# Designing a minibinder against a microsporidian dUTPase

The target is deoxyuridine 5'-triphosphate nucleotidohydrolase from Microsporidia: MTVSEIRVRKINPRAKIPKRQSEGAAGYDIHSVESGRIPPNGRKSVRTGLAWDVPQSVVGLVFGRSGLALRNWIEVVETCVHPGEDKELVITLVNNGREVFEYEESSRIAQLVFVPVLSCEIDLVESLDLTERGCLGFGSTGMK

The starting binder is a 72-residue helical design: MEELYRARDLIQIKLNAWAKRYPQQAKTLYSFYRDFRTLIIIIGAQPDPKLKAAQAKELREVMDAVIAVGNQ

Structure prediction before any mutation:
């Protein structure tokens, strides 16, 4: 049921380890390892100082934070953490507001949600079993 | 979960009205609305009913706050 652990490595000693805000939170806070400024209509790739080693059965999805969206008009560019990657997670922020957005070291800039990913074999069939099983014991009046 | 679907629909209506007045800032809100839809799907797939209820409650609280800002 539960993935036992997901490993993370600090590339930068000042990086913060993600924490859930509460037991009911779906995601983990992602922090900037640096300070910076993003002018209106600008964008910036923000370092987190963390590299992730997620299991082959898991992907990490990156989402924006409501506070940054509603107060500062900050959009988080879609990204995720794939199994087998050993590189720093970098979050690109876009400032759609009219004021300069400033962030500091340890500012919360995004959130990360882990979801299971299944590897399934696709089996091409001519018909689905329900109709074939249902043909027993009645006439041929039904059409698939 | 039904309250999350209602909040999603209400947010969409308010966002569409906002986008007419603030088209540049609306880009952020459309991105965030997509995030809400994705999170509703993820929470709906949670097999542990206690955790599902807790996650749904927290997401609903965020969505309610968004709706309240739109009403001002």

## The site

Binder helix 2 lies across the target, running from target N96 and W73, past the short helix bearing S66 and A69, to a hydrophobic strand surface formed by F63, V113 and V115. Binder helix 3 reaches target L70 and the loop from S22 to A26, while helix 1 touches target W73.

All structures and binding outcomes here are computed predictions, with no experimental measurement behind them. Each round makes one substitution in the running best, which is initially the starting binder.

## Contacts from helices 2 and 3

Q: Does T28Y tend to improve or spoil binding to the target?

A: It is predicted to spoil it badly. Binder T28 nestles against target A69, W73 and I74, hydrogen bonding to the W73 backbone and to N96. Tyrosine cannot be placed with confidence, and its ring is probably too large for this space. T28 stays.

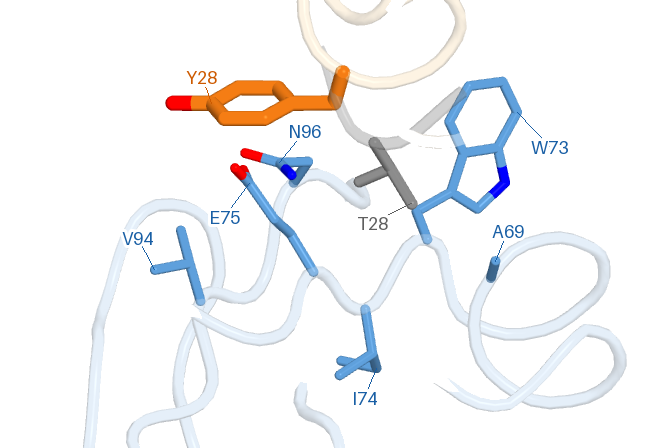
T28Y near target A69, W73, I74 and N96, with the old side chain gray, the new one orange and target residues blue. Dashes in these pictures mark polar contacts in a single prediction; a bond that most other predictions lack is treated as absent in the text.

Q: Does the D35I variant bind more tightly than the running best?

A: No, predicted binding is weaker. Binder D35 rests against target F63 and hydrogen bonds to the backbone of G64. The position of isoleucine is uncertain, but its side chain cannot form that bond, which may explain the loss. D35 stays.

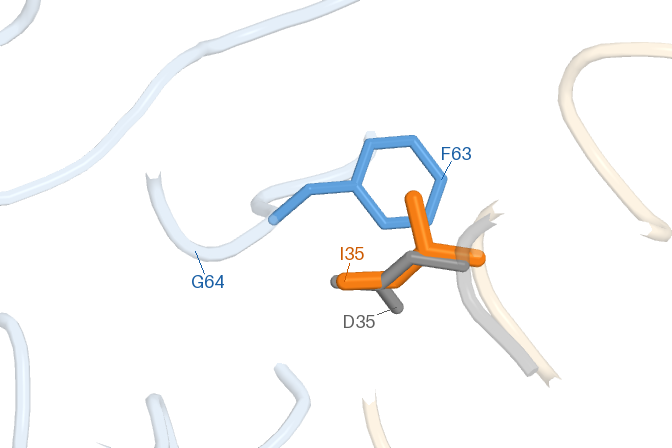
D35I beside target F63 and G64.

Q: How does L51M change affinity for the target?

A: It probably leaves predicted affinity unchanged. Binder position 51, in helix 3, only grazes target E23 as either leucine or methionine, so the swap has little to act on. L51 stays.

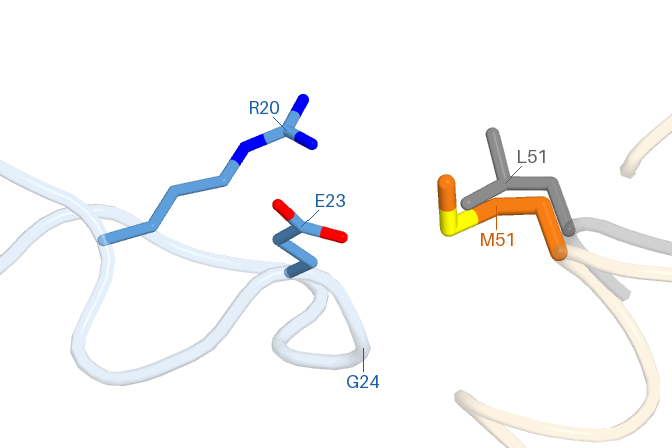
L51M near target R20, E23 and G24.

Q: Is the Q25M variant expected to keep, gain or lose binding?

A: It is expected to lose binding. Binder Q25, in helix 2, lies against target W73. Methionine keeps that contact and reaches target G97 and R98, but binder Q24 loses its hydrogen bond to target N96. Extra nonpolar contact with this polar loop seems a poor exchange, and Q25 stays.

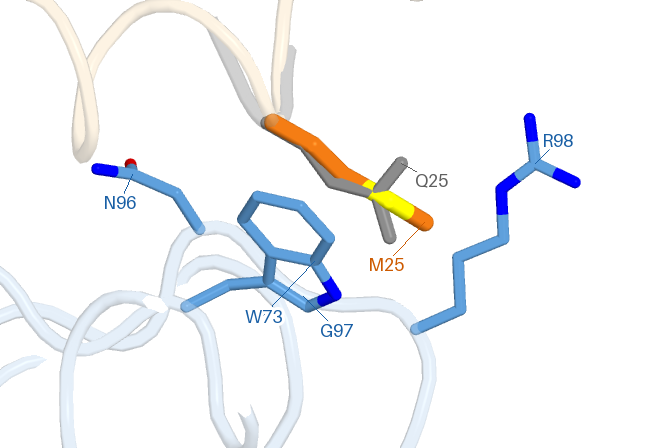
Q25M beside target W73, G97 and R98.

Q: What's the verdict on D48H?

A: Favourable: predicted binding improves. Binder position 48 sits in the loop between helices 2 and 3, and neither residue makes lasting contact with the target. The substitution removes a negative charge, but the contacts do not explain the gain. H48 is carried forward.

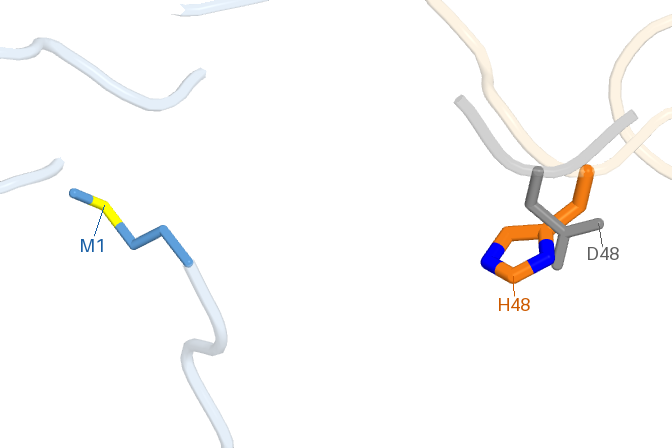
D48H shown with target M1.

## Around target S66 and the N96 loop

Q: Does F32L tend to improve or spoil binding?

A: It is predicted to improve it. Binder F32, midway along helix 2, spreads over target G64, R65, S66 and A69, whereas leucine touches only S66. A smaller, aliphatic side chain may settle against this short helix more easily than a rigid ring, even though it covers less. L32 joins H48 in the running best.

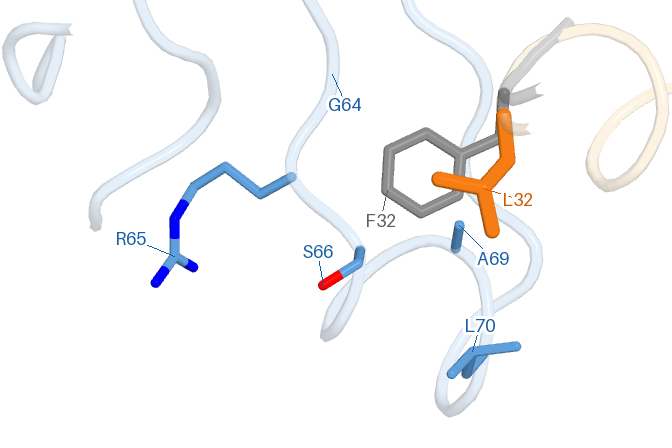
F32L facing target G64, R65, S66 and A69.

Q: Does the Q24N variant bind more tightly than the running best?

A: No, predicted binding is essentially unchanged. Binder Q24, at the start of helix 2, now hydrogen bonds to target N41 and lies against N96. The shorter asparagine merely brushes N96, which suggests that these contacts contribute little here. Q24 stays.

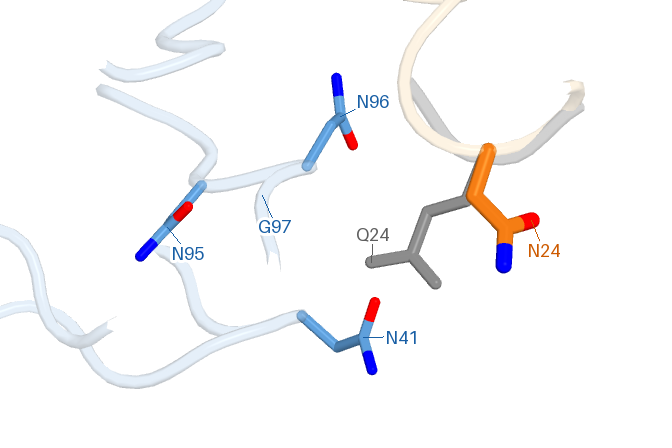
Q24N near target N41 and N96.

Q: How does Q25W change affinity?

A: It lowers predicted affinity sharply. Tryptophan keeps glutamine's contact with target W73 and adds a hydrogen bond to the target N96 backbone. However, binder Q24 loses hold of target N41 and N96, and binder T28 leaves target I74. The bulky ring appears to dislodge its neighbours, so Q25 stays.

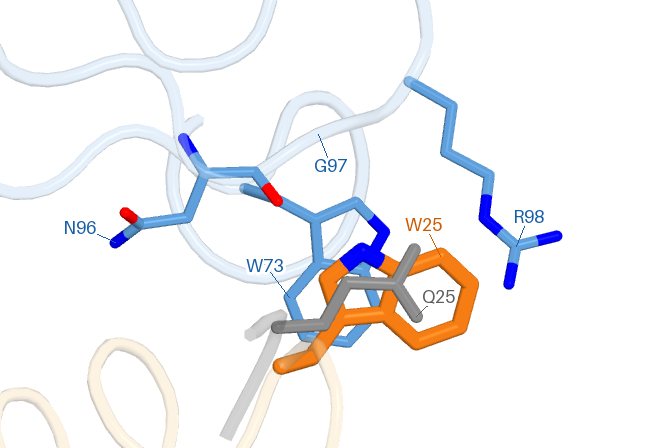
Q25W beside target W73, N96 and R98.

Q: Is the Q25E variant expected to keep, gain or lose binding?

A: It is expected to gain binding. Glutamate has nearly the shape of glutamine and still lies against target W73, but its negative charge adds a salt bridge with target R98. That pairing is the likely source of the gain. E25 is carried forward with L32 and H48.

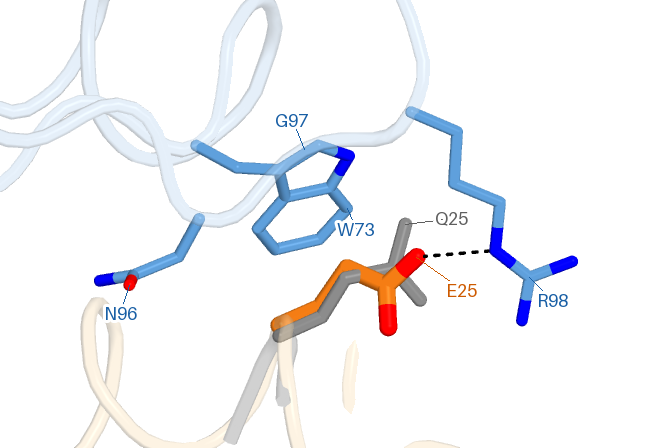
Q25E beside target W73 and R98.

Q: What's the verdict on Q24N, now that binder E25 is next door?

A: Neutral, with predicted binding about the same. In this design binder Q24 hydrogen bonds to target N41 and N96. Asparagine keeps the N41 bond, stays against N96 and bonds to its backbone. Either amide seems to serve, and Q24 stays.

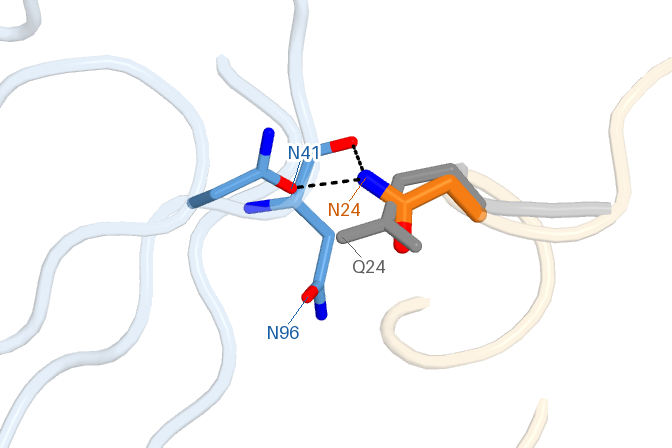
Q24N with target N41 and N96.

Q: Does V62D tend to improve or spoil binding?

A: By the prediction, it seems to do neither. Binder V62, in helix 3, only skims target S66, while aspartate makes fuller contact and hydrogen bonds to it. The cost of drawing a charged group out of water may cancel the new bond. V62 stays.

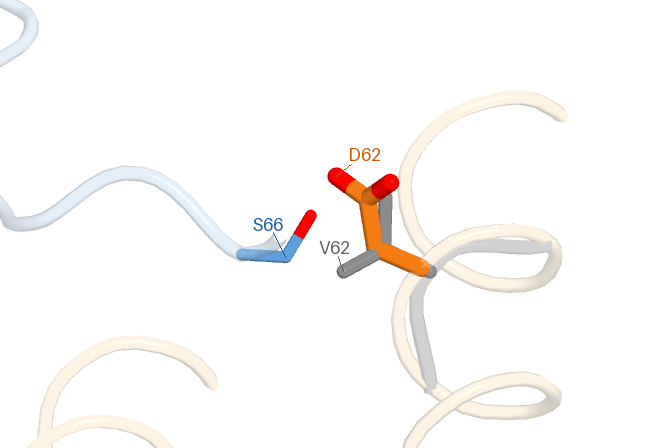
V62D facing target S66.

## The face around target W73 and A69

Q: Does the T28A variant bind more tightly than the running best?

A: No, it is predicted to bind more weakly. Alanine still touches target W73 and I74, but gives up threonine's contact with A69 and its hydrogen bonds to the W73 backbone and N96. Binder Q24 shifts its bonding to the backbone of target N96 and G97, and binder E25 leans against target R98, without making up the difference. Taken with tyrosine, this suggests that the site wants a small side chain with a hydroxyl. T28 stays.

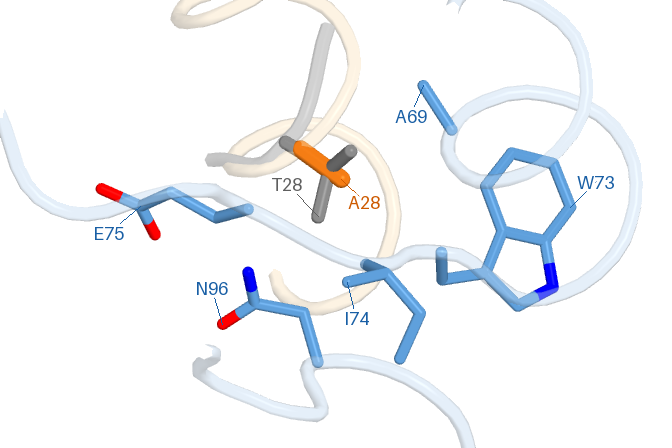
T28A near target A69, W73, I74 and N96.

Q: How does E25K change affinity?

A: Predicted affinity falls steeply. Lysine preserves the contact with target W73 but loses the salt bridge to target R98. It also puts a positive charge near that arginine, which probably adds repulsion. E25 stays.

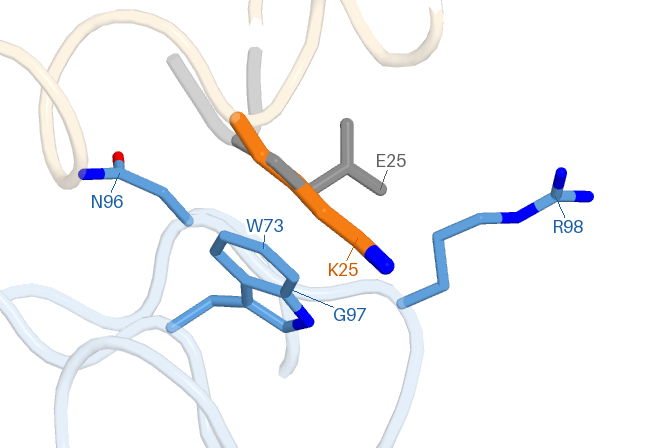
E25K beside target W73 and R98.

Q: Is the L32M variant expected to keep, gain or lose binding?

A: It is expected to keep it. Methionine extends leucine's contact with target S66 to A69 and L70, but binder T28 leaves target I74 and binder V66 leaves target L70. Binder Q24 again moves to the backbone of target N96 and G97, and binder E25 rests on target R98. The changes seem to balance, consistent with either aliphatic side chain suiting this spot. L32 stays.

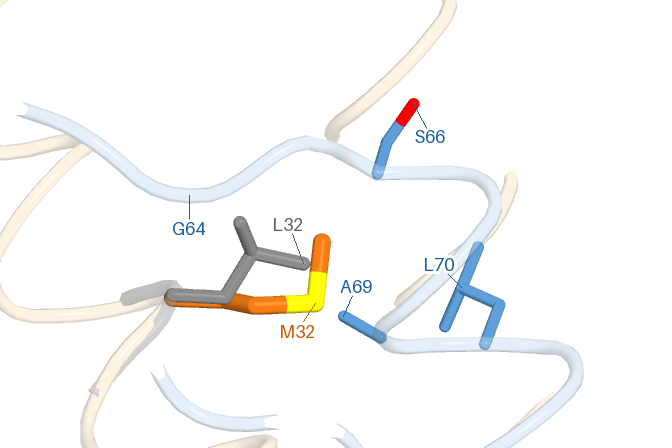
L32M facing target S66, A69 and L70.

## The target's strands and neighbouring loops

Q: What's the verdict on T38I?

A: Neutral: predicted binding hardly moves. Binder position 38, in helix 2, touches target F63 as either threonine or isoleucine. Both are branched near the backbone, and the more hydrophobic one finds no new partner. T38 stays.

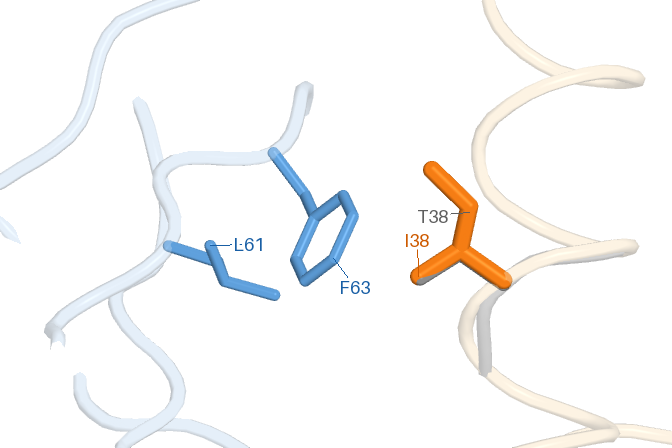
T38I near target L61 and F63.

Q: Does S31D tend to improve or spoil binding?

A: It is predicted to spoil it. Binder S31, in helix 2, sits against target E75, so aspartate brings like charges together. Binder W18 gains contact with target L70 and binder Y22 with target W73, while binder Q24 abandons target N41 and N96 for R98. Repulsion plausibly drives both this rearrangement and the loss. S31 stays.

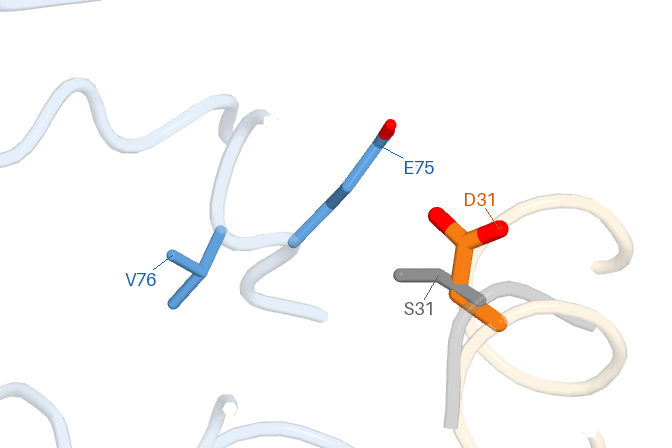
S31D beside target E75 and V76.

Q: Does the E25N variant bind more tightly than the running best?

A: No, predicted binding is far weaker. The shorter, neutral asparagine still touches target W73 but has no salt bridge with target R98. Binder Q24 also loses target N41 and N96, although binder L32 picks up target L70. Every residue tried at position 25 touches W73, so glutamate's advantage probably lies in pairing with R98. E25 stays.

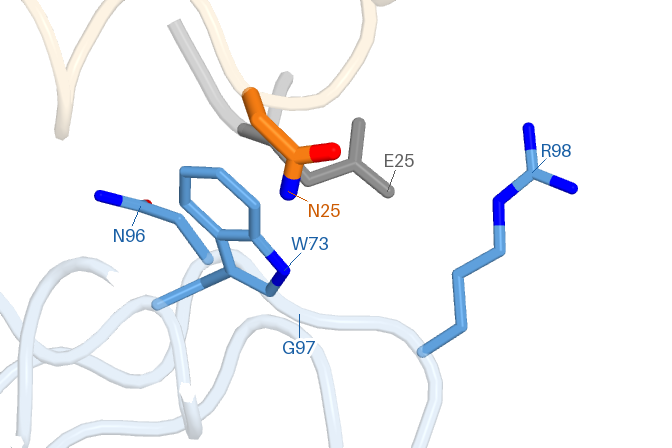
E25N beside target W73, N96 and R98.

Q: How does Q55D change affinity?

A: It probably lowers predicted affinity. Binder Q55, in helix 3, rests on target A26. Aspartate keeps that contact and adds a hydrogen bond to the A26 backbone, while binder Q24 shifts to the backbone of target N96 and G97. The contacts do not clearly explain the loss, though partly burying a charge may cost more than the bond repays. Q55 stays.

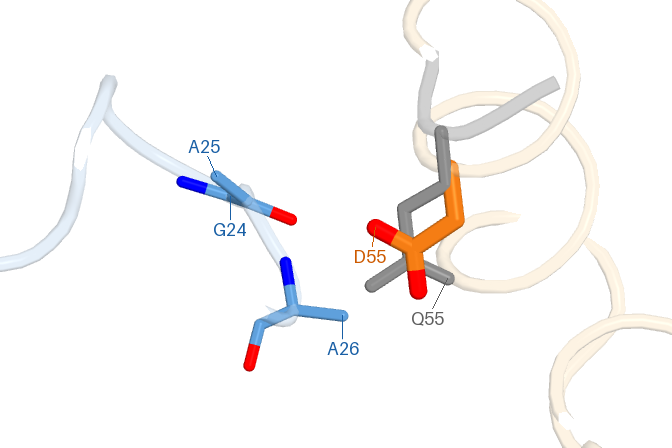
Q55D near target G24, A25 and A26.

Q: Is the L39E variant expected to keep, gain or lose binding?

A: It is expected to lose a great deal. Binder L39, in helix 2, lies against target F63. Glutamate touches the same ring, but brings a charge to a hydrophobic surface with no salt bridge to offset it, which is the likely penalty. L39 stays.

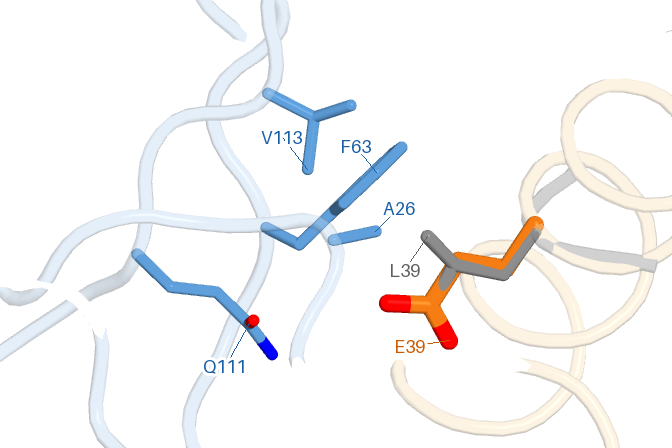
L39E near target F63, Q111 and V113.

## What this target wants from a binder

The best design overall carries Q25E + F32L + D48H. It is predicted to bind far better than the starting binder, and its modelled interface is a confident one.

Its sequence is: MEELYRARDLIQIKLNAWAKRYPQEAKTLYSLYRDFRTLIIIIGAQPHPKLKAAQAKELREVMDAVIAVGNQ

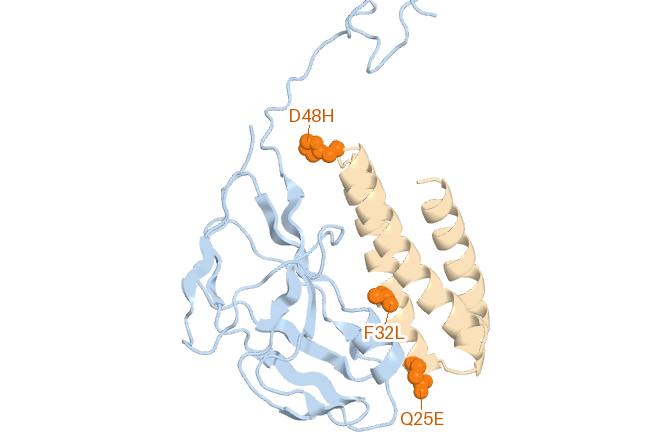
The whole final complex, with the target pale blue, the binder pale orange and the side chains that differ from the start as orange spheres.

The predictions favour an interface carried by binder helix 2. At position 25 they favour glutamate, which touches target W73 and pairs with R98. Position 28 does best with a small threonine that hydrogen bonds to the target W73 backbone and N96. Position 32 prefers leucine or methionine to phenylalanine over target S66. Against target F63, the predictions favour aspartate at 35, bonded to the target G64 backbone, and a hydrophobic leucine at 39. Binder W18, L29 and I42 add hydrophobic contacts, but were never varied.

Binder positions 24, 38, 51 and 62 tolerate the substitutions tried. Histidine is favoured over aspartate at 48, for reasons the contacts do not reveal.

The predictions argue against bulky rings at binder positions 25 and 28, and against lysine, asparagine or methionine at 25. They also disfavour negative charge at 31 beside target E75, at 39 against target F63 and at 55 on target A26. Added contacts and hydrogen bonds often bring no predicted gain, so judge each side chain by how its size and charge suit its surroundings.